Substitutions in a nanobody designed against a DUF3426 domain-containing protein

The target was a DUF3426 domain-containing protein from unclassified Candidatus Omnitrophota.

Target sequence: MDFESFPDIENFQKLPHQVLIKGGVPSYESGKGAELRGIVINNIGNQIGQLRVHLVLFDENRIPVFSTSAVPEPSVLPQGGIGAFMFELKDYPKAIEDHYLYTSWRFQDE

Starting nanobody, numbered sequentially rather than by an antibody scheme: QVQLQESGGGLVQPGGSLRLSCAASGRDFSDYDMGWFRQAPGKGREFVASIGAIGGTTDYTDSVKGRFTISRDNAKNTMYLQMNNLKPEDTATYYCARWRLFDSDGKVRLEVHWGQGTQVTVSS

Computed backbone of the complex, before any changes:
């Protein structure tokens, strides 16, 4: 997703969530960067692959200022499968007020 | 050797109630998040409810919110699903699962265990 198509956090919140995300609150320590970890659950009818978890960070005006992605482990999930993800960011912008997580994926034959 | 064993399933009329139990063997029960999934014939396994390790944060799929209550008793190594106001669409095999994240070789890893399932049938 690019920022022109999704100008604020409310646009991201409208994305469908058939792959469920359960994650902790981001942590930040001076000199160590930010960390966020969690799981994804394939709550869709078929096996999925090309799975990525996307992280978008927002400033105090709810404008997206940074995005990145991670591949969960495992990255191919059968129906009801669970994968783990982590973000570890060394160049984390200091003016972060909020974040949003979403996924991209495709159905993948068995 | 981890075993999760579900119990408490059965046949019930619409509007009825059942309580499912998931007994875990082994140690470190309180370290795991846990949850219930279900699978109807000819359909995929879907998430129903989860409960966090310590502190017990719960989450539910929309179709069961307000009717189902997940809980855990760490002293008994058991998780529960209280299912009230059951509907025919709740008919499925219900599976318990538990998971935790751990660090290995500088990477986050996932440990997942699944139960064998218990049948819930809500007949109209």
């Amino acid at each position: 997703m690019d920022f022109e198509s999704f100008p604020d956090i409310e646009n991201f919140q409208k994305l469908p969530h058939q792959v469920l995300i359960k994650g902790g609150v981001p942590s930040y320590e001076s000199g160590k960067g930010a960390e966020l970890r969690g799981i994804v659950i394939n709550n869709i009818g078929n096996q999925i692959g090309q799975l990525r978890v996307h992280l978008v960070l927002f400033d105090e005006n709810r404008i997206p200022v940074f995005s990145t992605s991670a591949v969960p482990e495992p990255s191919v999930l059968p129906q009801g499968g669970i994968g783990a993800f982590m973000f570890e960011l060394k160049d984390y912008p200091k003016a972060i007020e909020d974040h949003y997580l979403y996924t991209s994926w495709r159905f993948q034959d068995e | 050797q981890v075993q999760l064993q579900e119990s408490g399933g059965g046949l019930v009329q619409p509007g009825g109630s059942l309580r499912l139990s998931c007994a875990a063997s082994g140690r470190d029960f309180s370290d795991y998040d846990m949850g219930w999934f279900r699978q109807a014939p000819g359909k995929g396994r879907e998430f129903v409810a989860s409960i966090g390790a310590i502190g017990g944060t719960t989450d539910y799929t929309d179709s069961v919110k307000g009717r189902f209550t997940i809980s855990r008793d760490n002293a008994k190594n058991t998780m529960y699903l209280q299912m009230n106001n059951l509907k025919p669409e709740d008919t499925a095999t219900y599976y318990c699962a538990r998971w935790r994240l751990f660090d290995s070789d500088g990477k986050v890893r996932l440990e997942v265990h699944w139960g064998q399932g218990t049948q819930v049938t809500v007949s109209s």

All structures and binding effects described here were predicted by computation, not measured in a laboratory.

Round 1. G106S added a small polar side chain to the binder's CDR3, where the glycine had only grazed target M86. With this substitution, the starting design was predicted to be outperformed as a binder, and the variant became the incumbent. The serine made no steady contact with the target, so the contacts did not explain the gain.

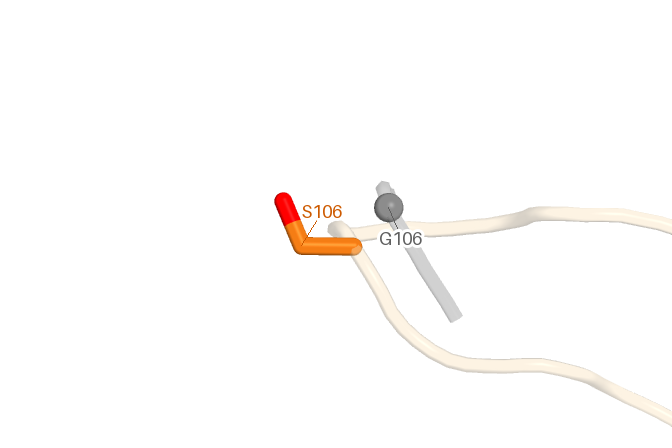
G106S, with the old residue in gray and the new one in orange; target residues, blue in these close-ups, are too distant to be drawn here. In every panel, a dashed line is a polar contact in that particular model; some don't hold up in repeat predictions, and the text doesn't count them.

Round 2. L110W enlarged a CDR3 leucine that rested against target I82 and G83. The model indicated a much weaker interface. The tryptophan kept those partners, reached target E73, P74 and A84, and hydrogen-bonded to the E73 backbone, but binder V108 lost its packing against target F85. The large ring probably found room at its neighbor's expense, and the added contacts did not compensate.

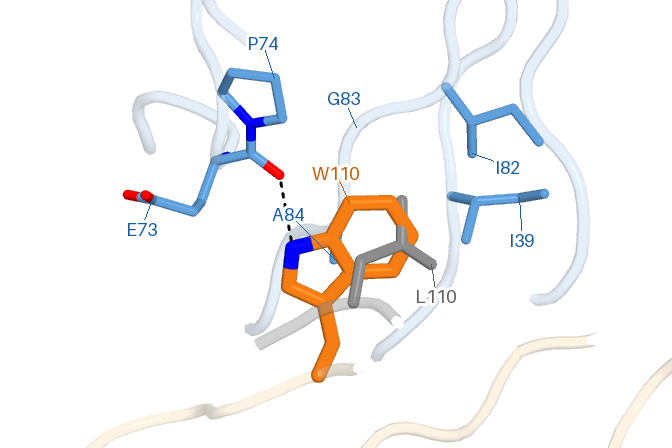
L110W beside target E73, P74, I82, G83 and A84.

Round 3. L101M placed a more flexible hydrophobic side chain in CDR3, where the leucine lay against target R37, G38 and A84. The mutant was classed as neutral in predicted affinity, and the incumbent stayed. Methionine met the same residues, suggesting that a nonpolar chain of similar size could do the same job. A new salt bridge between binder K107 and target E73 brought no evident net benefit.

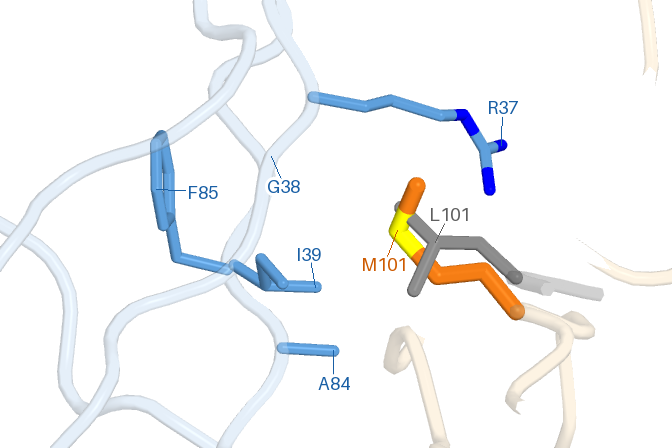
L101M beside target R37, G38 and A84.

Round 4. R109G/L110A trimmed adjacent CDR3 residues. The arginine had brushed target E73 and A84, while the leucine had packed against target I82 and G83. Predicted binding suffered greatly. Both new residues made only glancing contact with target A84, although binder V112 now settled against target I82. Lost hydrophobic packing was a plausible cause, but the glycine may also have loosened the loop.

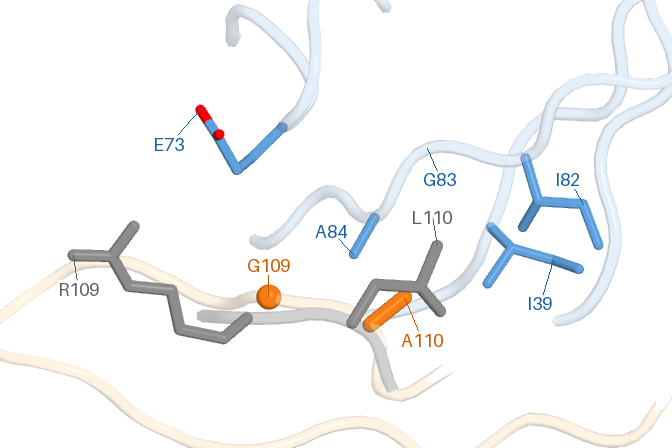
R109G/L110A near target E73, I82, G83 and A84.

Round 5. L110T put a smaller, partly polar residue in place of the leucine on target I82 and G83. Once it was made, the binder was expected to grip more loosely than the incumbent. The threonine lay against target G83 and A84 but no longer I82, while binder R109 gained packing with target E73 and binder V112 with I82. Together with the tryptophan result, this suggested a site suited to a medium-sized nonpolar side chain.

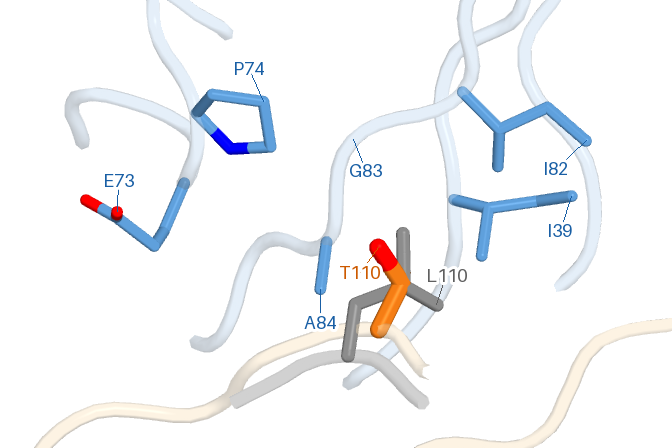
L110T near target I82, G83 and A84.

Round 6. S50Q/D103H lengthened a CDR2 serine that skimmed target K22 and replaced a CDR3 aspartate salt-bridged to target R37. The incumbent was predicted to remain by far the better binder. The variant could not be placed reliably on the target, so its contacts were unknown. Crowding by the glutamine or removal of the aspartate's charge might have contributed, but the effects could not be separated.

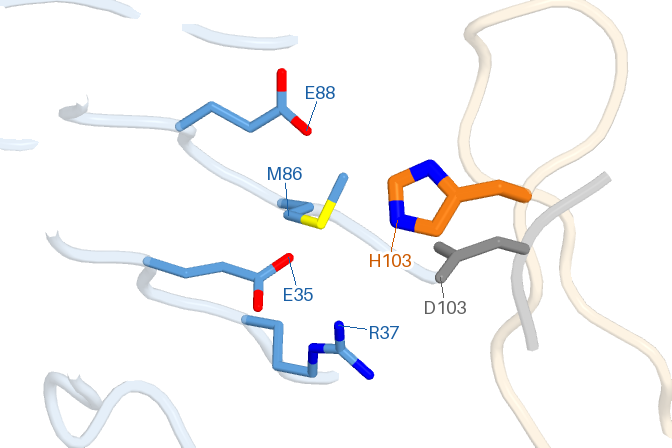
D103H, part of S50Q/D103H, near target E35, R37, M86 and E88.

Round 7. D59L/L101A removed the CDR2 aspartate that formed a salt bridge with target K22 and shortened the leucine covering target R37, G38 and A84. In the model, the interface weakened severely. Binder L59 merely brushed target L20, and binder A101 scarcely reached target A84. Framework residue F47 of the binder gained packing with target N43 but lost it with K22. A charge pair and a nonpolar contact had disappeared together, and either could have been costly.

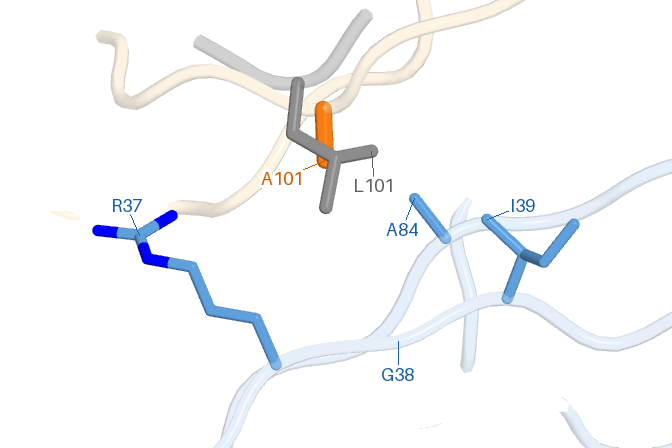
L101A, part of D59L/L101A, near target R37, G38 and A84.

Round 8. W99L/R109K changed the CDR3 tryptophan lying across target I39 and I82, along with the arginine that lightly touched target E73 and A84. The calculation classed this mutant as affinity-reducing. The leucine only grazed the two isoleucines, and the lysine only grazed A84. Binder L101 and L110 both picked up target I39, though L110 lost target G83. The likelier cause was that leucine could not cover the hydrophobic surface as the broad indole ring had.

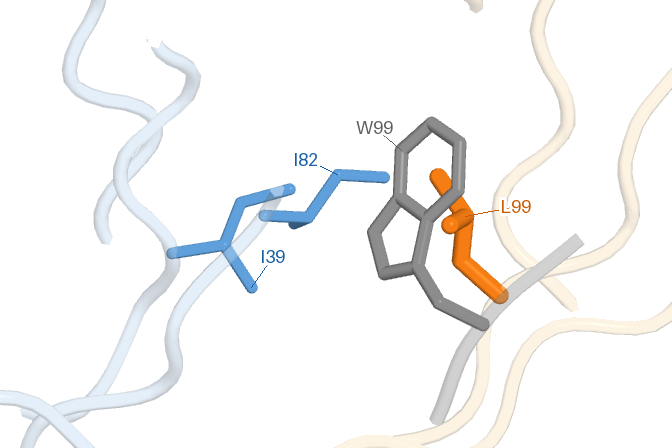
W99L, part of W99L/R109K, beside target I39 and I82.

Round 9. L101Y/V112G put an aromatic ring where leucine met target R37, G38 and A84, and removed a CDR3 valine side chain at the edge of target I82. Computed binding suffered badly. No dependable arrangement of the complex emerged. The tyrosine may have been too bulky, or the glycine may have made the loop too flexible, but the pair did not distinguish these possibilities.

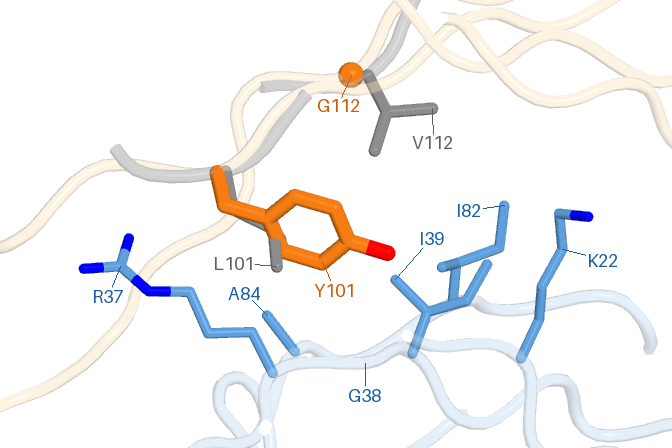
L101Y/V112G near target R37, G38, I39, I82 and A84.

Round 10. S50R introduced a long, positively charged side chain where the serine had slight contact with target K22. The resulting binder was expected to hold the target far more loosely than the incumbent did. Its position on the target was too uncertain for contacts to be assigned. Repulsion from the lysine was a reasonable inference, possibly compounded by arginine's bulk.

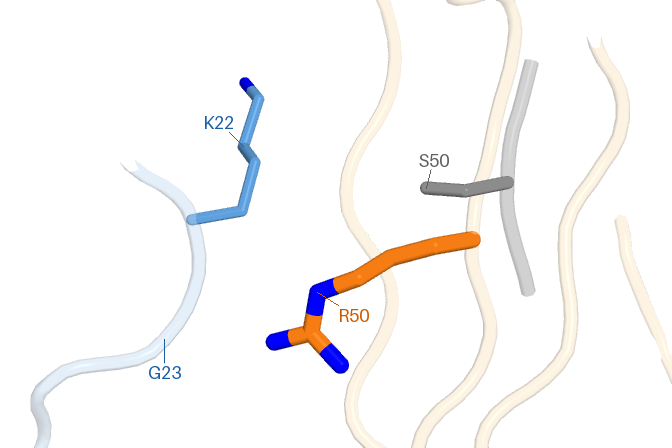
S50R near target K22 and G23.

Round 11. V108I/L110I altered two nonpolar CDR3 residues, the valine lying along target A84, F85 and M86 and the leucine against target I82 and G83. The incumbent was predicted to be outperformed, and both substitutions were carried forward. Binder I108 retained the valine's partners, binder I110 added target A84 to the leucine's, and binder V112 came to rest against target I82. Small changes in size and branching probably fitted the loop more closely to this target strand, though neither substitution could be credited alone.

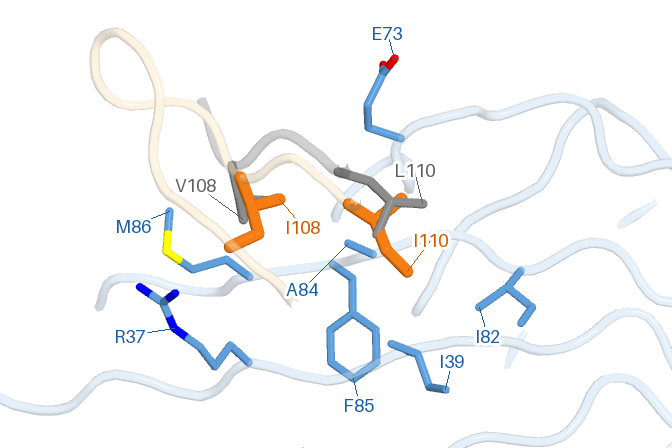
V108I/L110I along target I82, A84, F85 and M86.

Round 12. S50T/W99Y added a methyl group to the serine bordering target K22 and exchanged the tryptophan on target I39 and I82 for a smaller aromatic residue. The model reported a weaker interface. The threonine packed against K22, and the tyrosine kept both isoleucines. Elsewhere, binder F37 met target G80, binder R45 formed a backbone hydrogen bond with G80, and binder L101 reached target I39. However, binder F47 lost target K22, and binder framework residue W114 lost target I82. The binder seemed to have shifted to a poorer fit, for which either substitution could have been responsible.

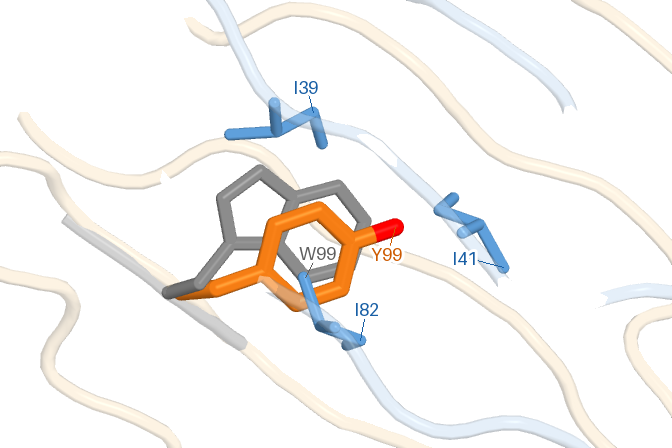
W99Y, part of S50T/W99Y, beside target I39, I41 and I82.

Round 13. D59H/V112T replaced the aspartate paired with target K22 and introduced a hydroxyl at the valine now resting on target I82. The mutant was classed as strongly reducing predicted affinity. The histidine lay against target L20, and the threonine kept only a faint contact with I82. Binder D33 formed a salt bridge with K22 and binder F37 reached target G80, but binder F47 and W114 lost their packing against K22 and I82, respectively. The replacement salt bridge apparently could not offset the combined disturbance at the charged and hydrophobic sites.

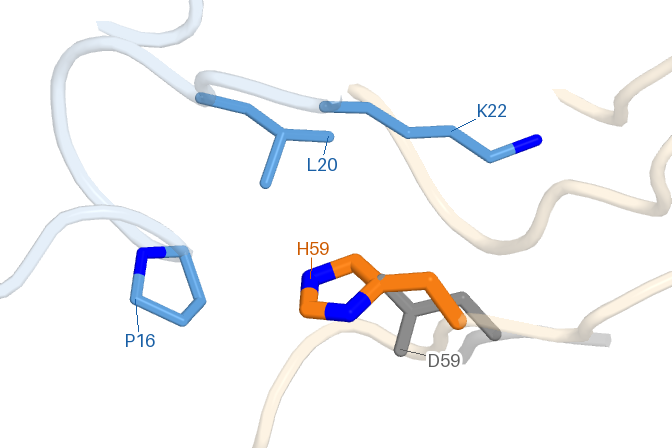
D59H, part of D59H/V112T, near target P16, L20 and K22.

Round 14. L101I/R109K changed the branching of the leucine on target R37, G38 and A84 and shortened the arginine that skirted target E73 and A84. Predicted binding was essentially unaffected, and the incumbent was retained. The isoleucine kept G38 and A84 while trading R37 for target I39, and the lysine made the same light contacts as the arginine. Both positions appeared to tolerate conservative change, which pointed more firmly to W99L as the liability in round 8.

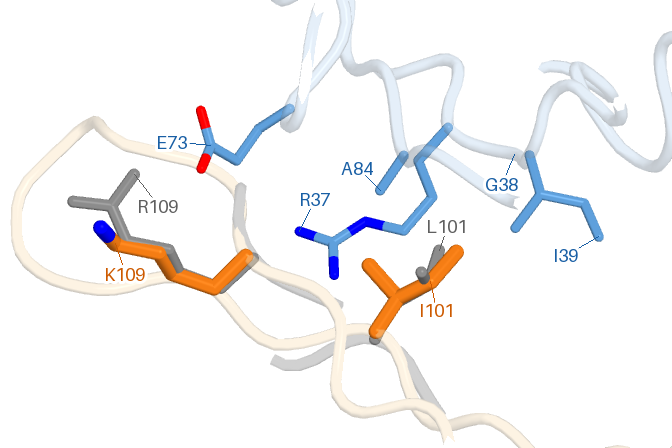
L101I/R109K near target G38, I39, E73 and A84.

Round 15. S50D/D103V placed a negative charge at the serine next to target K22 and removed one from the position salt-bridged to target R37. With both in place, the binder was expected to grip more tightly, and it became the incumbent. Binder D50 packed against K22 and formed a salt bridge with it, while binder V103 only brushed target R37 and M86. The new charge pair was the likeliest source of the gain, consistent with the opposite result for S50R, although S50D was not tested alone. The bridge to R37 was dispensable in this combination.

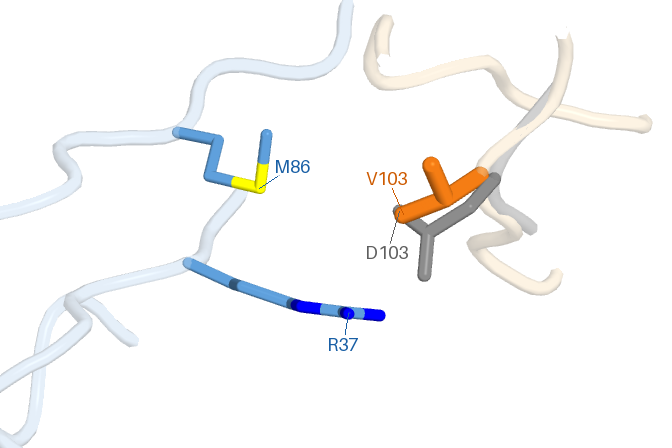
D103V, part of S50D/D103V, near target R37 and M86.

Round 16. W99R/S106D introduced charges at the tryptophan covering target I39 and I82 and at the serine, which by then lightly touched target M86. The incumbent was predicted to be much the better binder. The model found no trustworthy binding geometry for the variant. Burying an arginine against two isoleucines would probably have been costly, although a contribution from the aspartate could not be excluded.

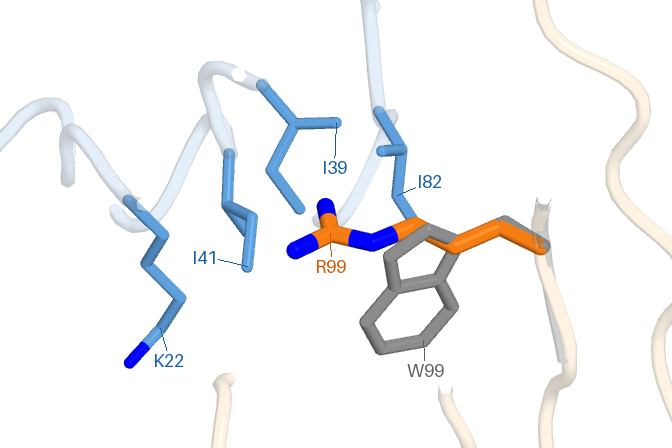
W99R, part of W99R/S106D, laid onto the earlier design's pose near target K22, I39, I41 and I82.

Round 17. V112F enlarged the valine that sat against target I82. According to the model, this greatly weakened the interface. The phenylalanine still contacted I82, but binder W99, I110 and W114 all lost their packing against it. The ring appeared to have crowded out the side chains that had shared this hydrophobic residue.

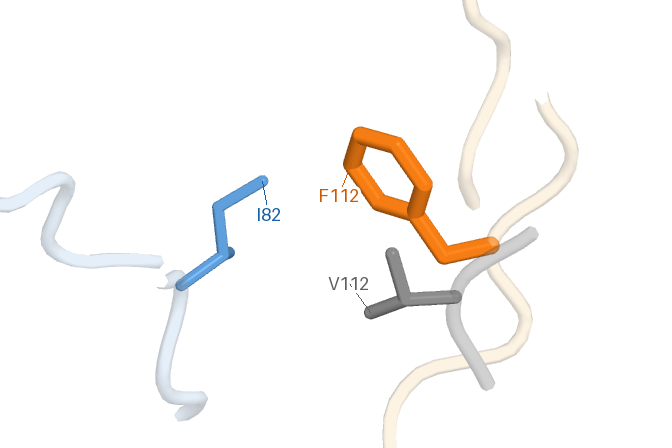
V112F beside target I82.

Round 18. L101F/S106A put a ring in place of the leucine, now lying against target G38 and A84, and removed the hydroxyl from the serine at the fringe of target M86. The predicted classification was strongly affinity-reducing. The phenylalanine kept both partners and added target I39, while the alanine still grazed M86, so no lost contact explained the result. Aromatic bulk at binder position 101 was suspect, given round 9, but neither ring was tested alone, and the serine may also have mattered.

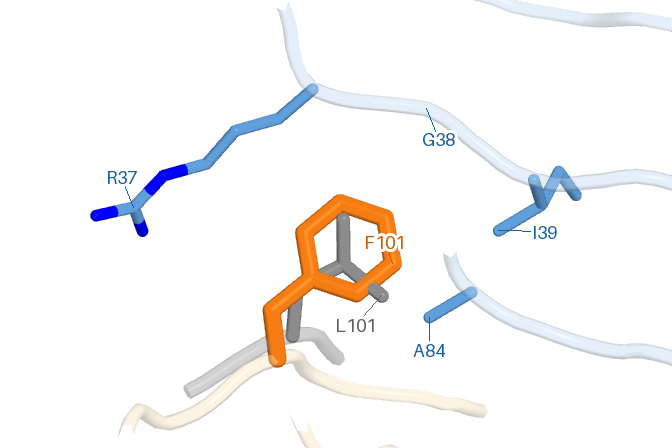
L101F, part of L101F/S106A, near target G38, I39 and A84.

Round 19. I108F substituted an aromatic ring for the isoleucine spanning target R37, A84, F85 and M86. Modelled binding suffered sharply. The phenylalanine touched the same residues, but binder L101 lost its packing against target A84. A site that accommodated valine and isoleucine probably could not take a ring without displacing the neighboring leucine.

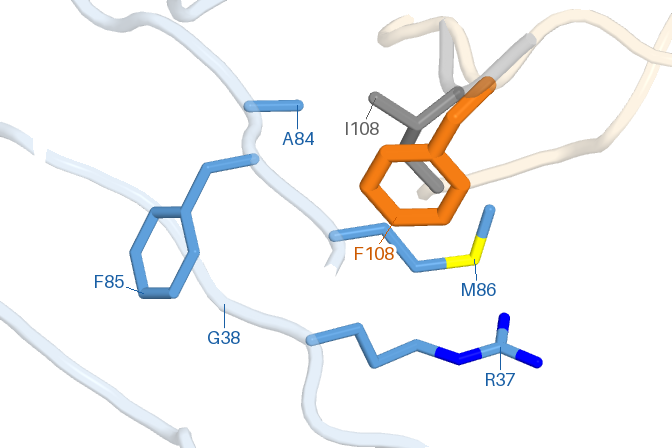
I108F beside target R37, A84, F85 and M86.

The best design overall was the incumbent from round 15, carrying S50D/D103V/G106S/V108I/L110I. It was predicted to bind far better than the starting nanobody, and its interface was modelled with confidence.

Final sequence: QVQLQESGGGLVQPGGSLRLSCAASGRDFSDYDMGWFRQAPGKGREFVADIGAIGGTTDYTDSVKGRFTISRDNAKNTMYLQMNNLKPEDTATYYCARWRLFVSDSKIRIEVHWGQGTQVTVSS

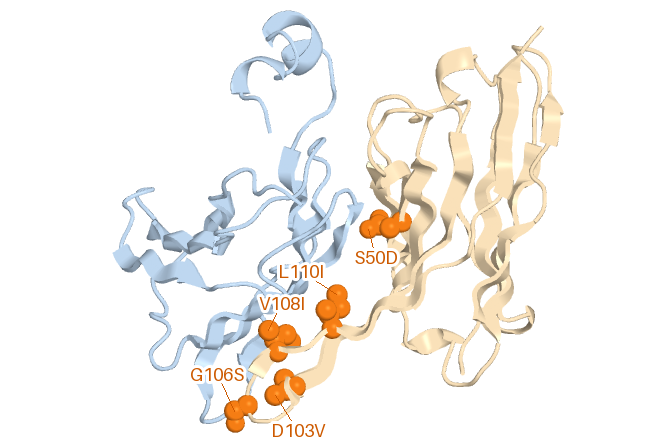
The whole final complex, with the target in pale blue, the binder in pale orange and the side chains that differ from the start as orange spheres.

The predictions favored a closely fitted nonpolar surface over the target's strands. Target I82 was its center, shared by binder F37, W99, I110, V112 and W114, with W99 also covering target I39 and F37 meeting target I41. Tryptophan remained the preferred residue at binder position 99, although its alternatives were all tested in pairs. Binder F47 lay against target L20, K22 and I41, and backbone hydrogen bonds linked binder F47 to target N43 and binder G44 to target Q79.

Around target G38 and I82 to M86, the predictions favored medium-sized aliphatic side chains on the binder: leucine, methionine or isoleucine at 101, isoleucine at 108 and 110 as a pair, and valine at 112. Opposite target K22 they favored negative charge, supplied by binder D50 and D59. Serine was preferred to glycine at binder position 106 for reasons the contacts did not reveal, while position 109 accepted lysine and the salt bridge from position 103 could be given up.

The predictions argued against positive charge facing target K22, against variants lacking binder D59, and against shrinking the residues of the hydrophobic core or making them polar. They also disfavored aromatic rings at binder positions 108, 110 and 112, and probably 101. At the first three, the ring maintained or extended its own contacts while its neighbors lost theirs, suggesting that this target rewarded side chains that fitted together more than it rewarded size.